# Side-chain changes in a minibinder against a Xanthobacter response regulator

The target was a response regulator from Xanthobacter, or possibly one domain of it.

Target sequence: MRDQPAGRGTILLVEDEPFVALLVQQVLEDHGFAVVVATHGRAALEQVERSRPGATWAGSAPLEGSLAAAPDALVLALVDMGLPDMDGGDVVRALRRLLPALPIVIATGYATEEIEAEFARVDGVAVIRKPYDGSTLRTTFQRFGIDLPEE

Starting binder sequence: MREEEREEATAALIAAFRKYKRGEISERELIEAFAEYVEASRKDEDGNVINAVMLLLWLIRVRRRRNR

Folding the sequences together gives this model.
Amino acid sequence: MRDQPAGRGTILLVEDEPFVALLVQQVLEDHGFAVVVATHGRAALEQVERSRPGATWAGSAPLEGSLAAAPDALVLALVDMGLPDMDGGDVVRALRRLLPALPIVIATGYATEEIEAEFARVDGVAVIRKPYDGSTLRTTFQRFGIDLPEE
Amino acid sequence: MREEEREEATAALIAAFRKYKRGEISERELIEAFAEYVEASRKDEDGNVINAVMLLLWLIRVRRRRNR
């Protein structure tokens, strides 16, 4: 299927609520992205660590559905602020250190002005307010040159 | 006390959404599963339920436009 829109890149979705994660994943996959879901902050960071060049495997292939096994390069991380194990801001700071150029979108249901102020000087970070939908994601991704085609 | 009900409602909703995408259940059946999820999650103050509403309605509207 060479004319499929697949191959637009992989998005790391860091979201602990299973149904929200499923719906966001569906939105993104409908737009041609592969999606890797991490349900908490440490899992997200482990995914990135294991996908980096020089990562060592203990003699087995990367797990199906992992970032290391994803067919396309990571192009964006969407990080929920309300994670069960870490402040989402801590996840964002760690991701920035590991992947200096990666676009990161923070989704928050509270303290939006404070979170925006914290990350205003950090290139490649955008903050969106919950609740959001596909239109919000389209507008926000466009700021990073990532197009979500209308259908 | 309600943790198991919440987990069961979430699992049922995920299964229903997948069936809906495959055309195996109706919009009404999906909405009924969603209502159970909402009742089990009424204490969610970080907006997860409201976000799920927004995303689900957006996806349903997209599907309706593509079908007719």

All structures and binding effects were computed, not measured, and may be mistaken.

## p.Leu13Tyr

The first candidate replaced Leu13, which lay in the binder's first helix against target Phe19, with tyrosine. The change was predicted to be harmless but offered no advantage, so the starting sequence remained the working design. Tyr13 still met Phe19, while binder Phe17 lost its contact with that ring, suggesting that the larger side chain merely redistributed the packing.

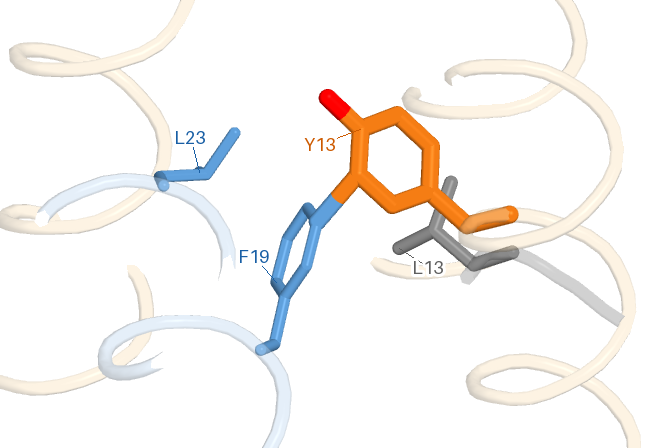
The p.Leu13Tyr change near target Phe19 and Leu23, with the old side chain gray, the new one orange and target residues blue. Dashes in these pictures mark polar contacts in a single prediction; the text follows the consensus of the predictions, so the two can differ.

## p.Phe17Asn

Binder Phe17, also in the first helix, rested against target Phe19, Leu22, Leu23 and Gln26. With asparagine there, the candidate was predicted to bind more weakly and was set aside. Asn17 kept Phe19 and Leu22 and hydrogen-bonded to Gln26, but no longer reached Leu23. A small amide probably could not replace an aromatic ring on this largely hydrophobic surface.

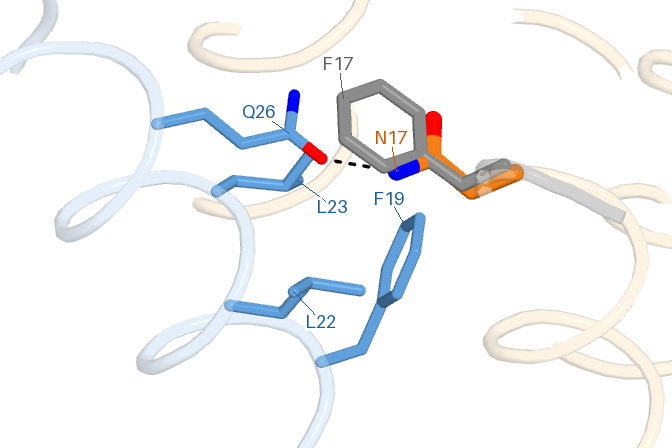
The p.Phe17Asn change beside target Phe19, Leu22, Leu23 and Gln26.

## p.Phe17Glu

The same binder phenylalanine was next exchanged for glutamate. The calculation disfavored this candidate, and Phe17 stayed. The glutamate touched target Phe19 and Leu22 but lost Leu23 and Gln26. Elsewhere, binder Arg63 gained a hydrogen bond to target Gln26 and a salt bridge with Asp30, apparently too little to offset the missing ring.

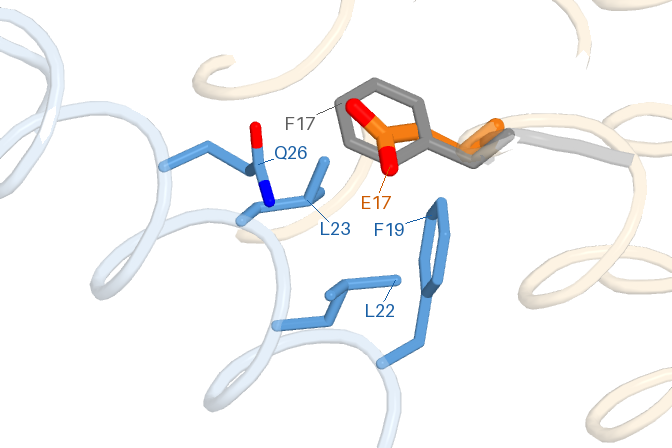
The p.Phe17Glu change beside target Phe19, Leu22, Leu23 and Gln26.

## p.Ala52Gln

In the binder's third helix, Ala52 sat against target Phe19. Glutamine at this position made binding less likely, by the model, and was not kept. Gln52 reached target Val20 and Leu23 as well as Phe19, while binder Asn48 lost its packing against target Glu17. The added contacts may have come at the price of forcing a polar group into a tight, nonpolar space.

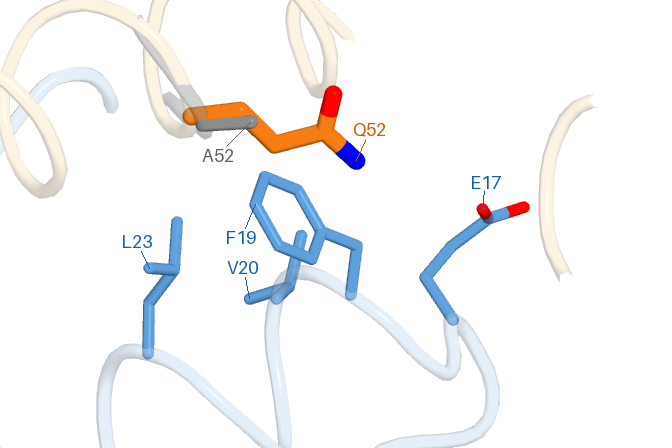
The p.Ala52Gln change among target Glu17, Phe19, Val20 and Leu23.

## p.Leu56Asn

One turn further along, binder Leu56, which contacted target Leu23, became asparagine. This was predicted to be harmful, and the leucine was retained. Asn56 only grazed Leu23. The loss of leucine-to-leucine packing probably outweighed gains elsewhere, including a hydrogen bond from the backbone of binder Asp46 to target Lys130.

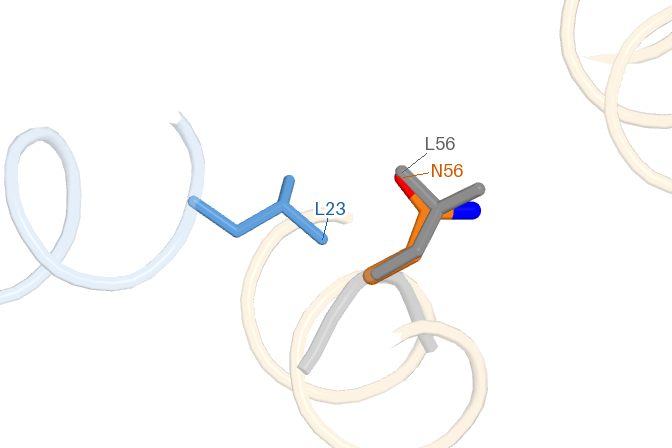
The p.Leu56Asn change next to target Leu23.

## p.Ala52Tyr

This candidate put tyrosine in place of binder Ala52, the small neighbor of target Phe19. It was predicted to bind far more weakly and was discarded. No reliable arrangement of the complex emerged, so its contacts could not be read. Together with the glutamine result, this suggested that position 52 had little room to spare.

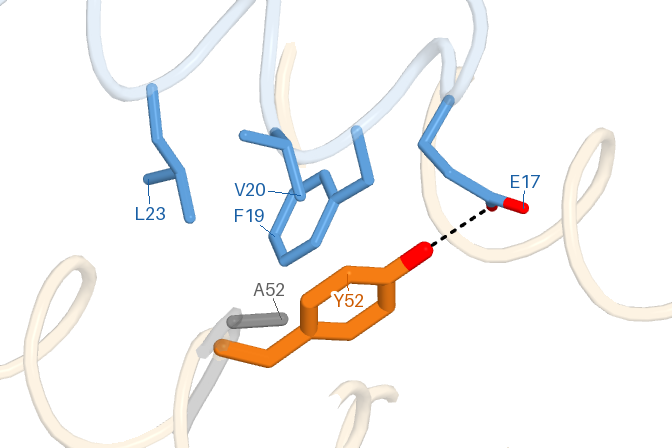
The p.Ala52Tyr change with target Glu17, Phe19, Val20 and Leu23.

## p.Leu55Tyr

Leu55 of the binder's third helix nestled among target Leu23, Val24, Tyr132 and Asp133. Its replacement by tyrosine was strongly disfavored by the calculation, leaving the working design unchanged. The binder could not be placed with confidence. A long, rigid ring with a polar tip plausibly did not fit the space that leucine had occupied.

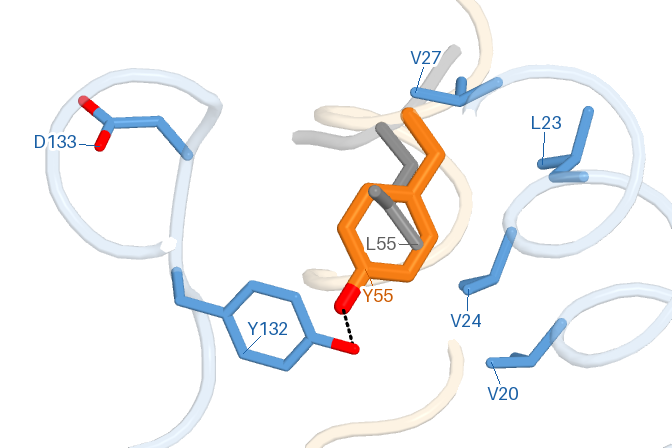
The p.Leu55Tyr change with target Val20, Leu23, Val24, Val27, Tyr132 and Asp133.

## p.Trp58Tyr

Binder Trp58, in the third helix, lay against target Val27, His31, Asp133 and Gly134. With tyrosine in its place, the candidate was predicted to bind more tightly and became the working design. Tyr58 kept these contacts except for His31. The smaller ring may have fitted more comfortably, although no new contact accounted for the gain.

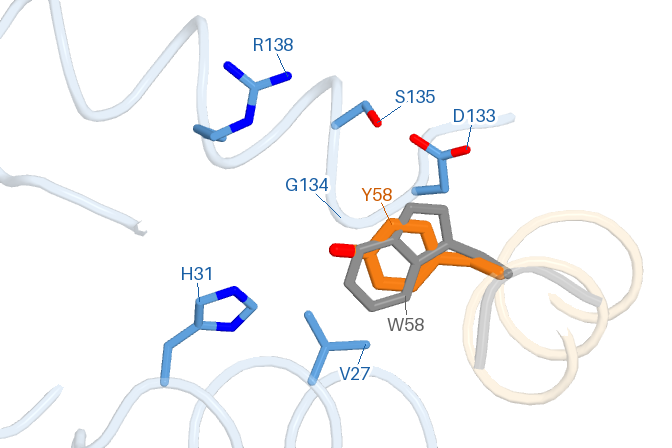
The p.Trp58Tyr change near target Val27, His31, Asp133, Gly134 and Arg138.

## p.Arg18Ile

Arg18, in the binder's first helix, only brushed target Leu22 and was changed to isoleucine. By the model, the candidate was about as likely to bind as the working design, and it was not adopted. Ile18 made no consistent contact with the target, as might be expected of a peripheral position.

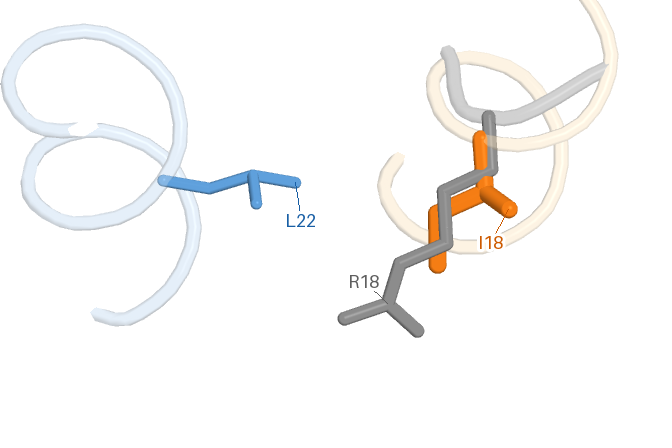
The p.Arg18Ile change near target Leu22.

## p.Ile14Arg

Arginine was substituted for binder Ile14, a first-helix residue in contact with target Pro18 and Leu22. The change was predicted to be very harmful and was dropped. Arg14 retained Leu22 but lost Pro18. A flexible, charged side chain was probably a poor cover for the nonpolar patch that the branched isoleucine had shielded.

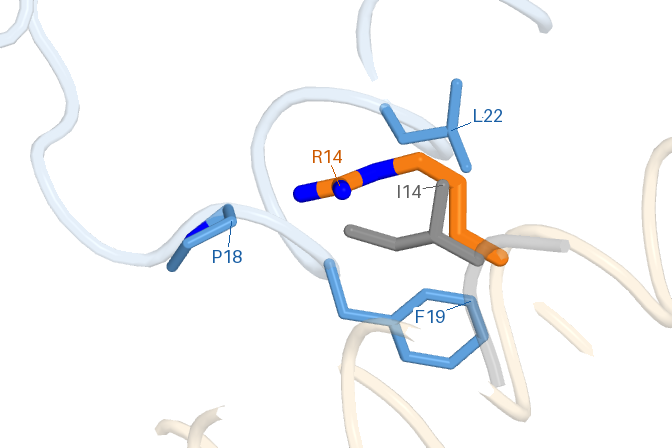
The p.Ile14Arg change beside target Pro18, Phe19 and Leu22.

## p.Asp44Val

Binder Asp44, a loop residue without lasting contact with the target, became valine. Weaker binding was predicted, so aspartate was kept. Val44 also stayed clear of the target, while binder Met54 gained contacts with target Tyr132 and Asp133. These contacts did not explain the result; valine may have suited the loop's shape less well.

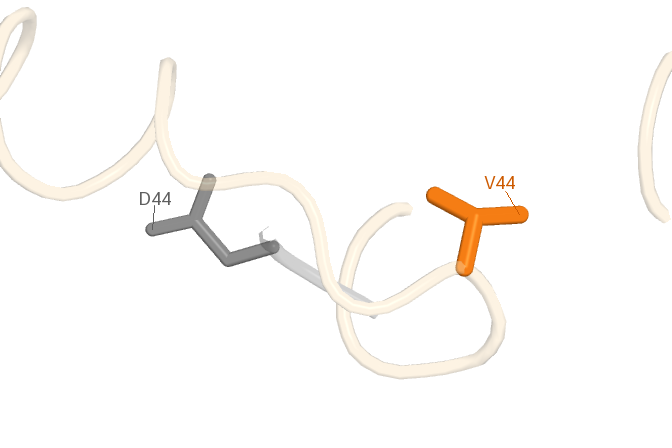
The p.Asp44Val change, with the old binder overlaid on the new pose and no target residue close enough to draw.

## p.Asn48Gln/p.Tyr58Ser

Two changes were combined in the binder's third helix. Asn48, which touched target Glu17 and Val20 and hydrogen-bonded to Lys130, became glutamine, and Tyr58, which lay against target Val27, Asp133 and Gly134, became serine. The candidate was far less likely to bind, by the model, and neither change was carried forward.

Gln48 kept only target Glu17, and Ser58 scarcely reached Asp133 and Gly134. Either the lost hydrogen bond or the lost packing could have been responsible, since neither change was tested alone.

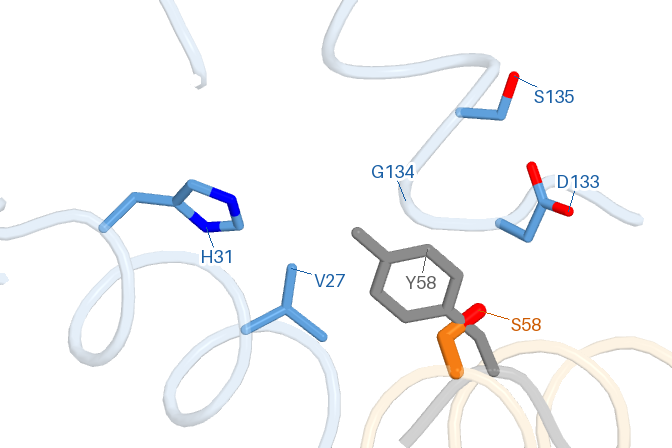
The p.Tyr58Ser change near target Val27, His31, Asp133, Gly134 and Ser135.

## p.Met54Ser/p.Leu59Trp

In the same helix, binder Met54, which touched target Pro131, became serine, and binder Leu59, which touched target Leu23, Gln26 and Val27, became tryptophan. The calculation favored the pair, and both entered the working design.

Ser54 hydrogen-bonded to the backbone of target Tyr132, while Trp59 lay against Gln26 and hydrogen-bonded to Asp30. The serine hydroxyl and the indole NH may have repaid the lost hydrophobic contacts by finding well-placed polar partners, but their contributions could not be separated.

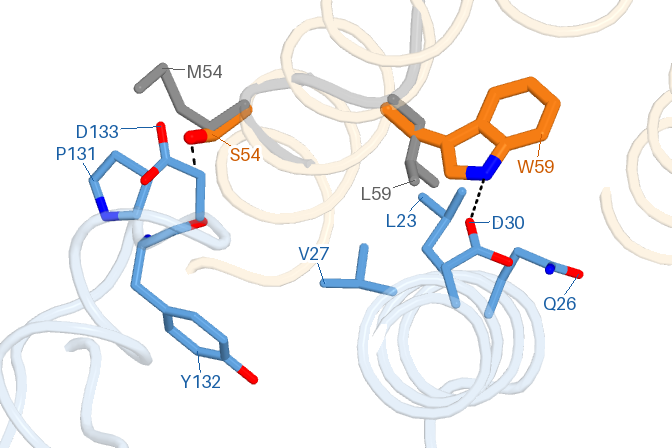
The p.Met54Ser/p.Leu59Trp changes with target Leu23, Gln26, Val27, Asp30, Pro131 and Tyr132.

## p.Leu13Val

Binder Leu13, still against target Phe19, was shortened to valine. Tighter binding was predicted, and this candidate became the working design. Val13 preserved the contact, while binder Tyr37 gained packing against target Phe19 and binder Trp59 against target Val27. The smaller residue may have let its neighbors settle closer, a benefit that tyrosine had not offered in the starting design.

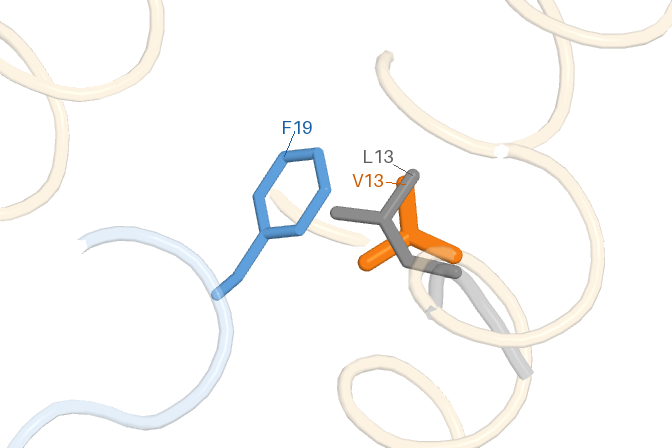
The p.Leu13Val change next to target Phe19.

## p.Glu45Ala

Glu45, in a binder loop, made only glancing contact with target Gly109 and Tyr110. Alanine there was predicted to be harmless, though no help, and was not taken up. Ala45 had no stable contact with the target, suggesting that the glutamate had contributed little.

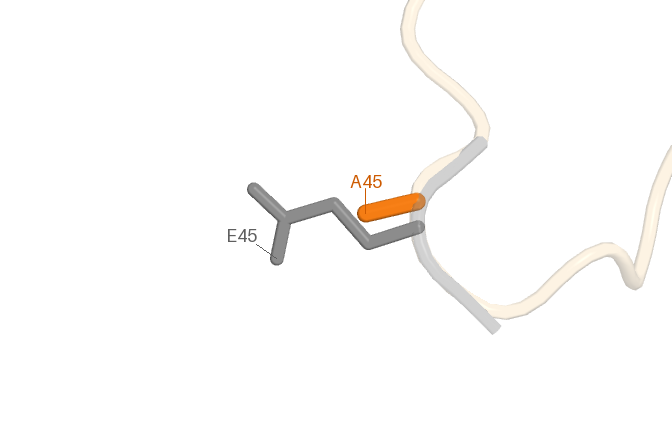
The p.Glu45Ala change, with no target residue close enough to draw.

## p.Glu45Gly

The same binder glutamate, at the fringe of target Gly109 and Tyr110, was then replaced by glycine. The calculation neither favored nor disfavored the change, and Glu45 remained. Gly45 lightly touched Tyr110. As with alanine, the side chain appeared dispensable.

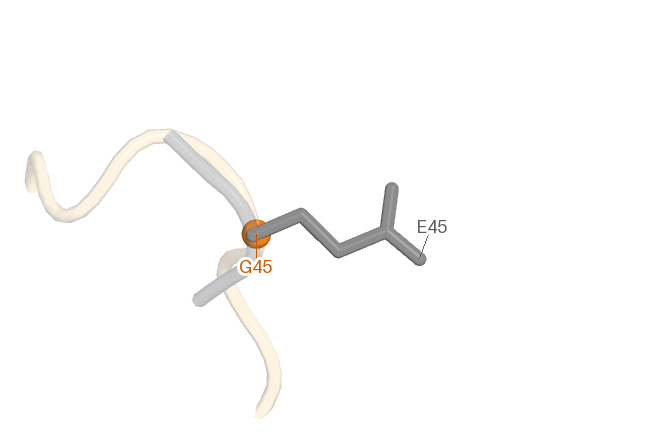
The p.Glu45Gly change, with no target residue near enough to be shown.

## The design carrying p.Leu13Val/p.Met54Ser/p.Trp58Tyr/p.Leu59Trp

The best design overall combined these four changes. It had a confidently modelled interface and was predicted to bind far more tightly than the starting binder.

Final binder sequence: MREEEREEATAAVIAAFRKYKRGEISERELIEAFAEYVEASRKDEDGNVINAVSLLLYWIRVRRRRNR

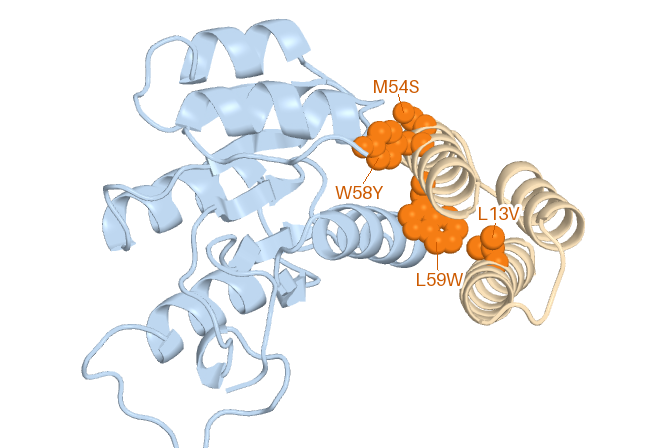
The whole final complex, with the target pale blue, the binder pale orange and side chains that differ from the start as orange spheres.

## What the predictions favored against this target

The predictions favored nonpolar cover for the target helix bearing Pro18, Phe19, Leu22, Leu23 and Val27. On the binder, this meant a branched hydrophobic residue at 14, an aromatic ring at 17, and leucines at 55 and 56. Fit appeared to matter more than bulk around target Phe19, where binder Val13 and Ala52 were preferred to the larger residues tried.

Hydrogen bonds bordered this core in the final model. Binder Tyr37, Lys21 and Asn48 engaged target Glu17, Gln26 and Lys130, respectively, and binder Asn51 and Ser54 engaged the backbone of target Tyr132. Binder Trp59, favored jointly with Ser54, reached target Asp30. Tyrosine was preferred at binder position 58, where it ultimately combined packing with hydrogen bonds to target His31 and Arg138.

Binder positions 18 and 45 tolerated the changes tried. The predictions argued against polar or charged replacements at 14, 17 and 56, added bulk at 52 and 55, valine at loop position 44, and the pairing of glutamine at 48 with serine at 58.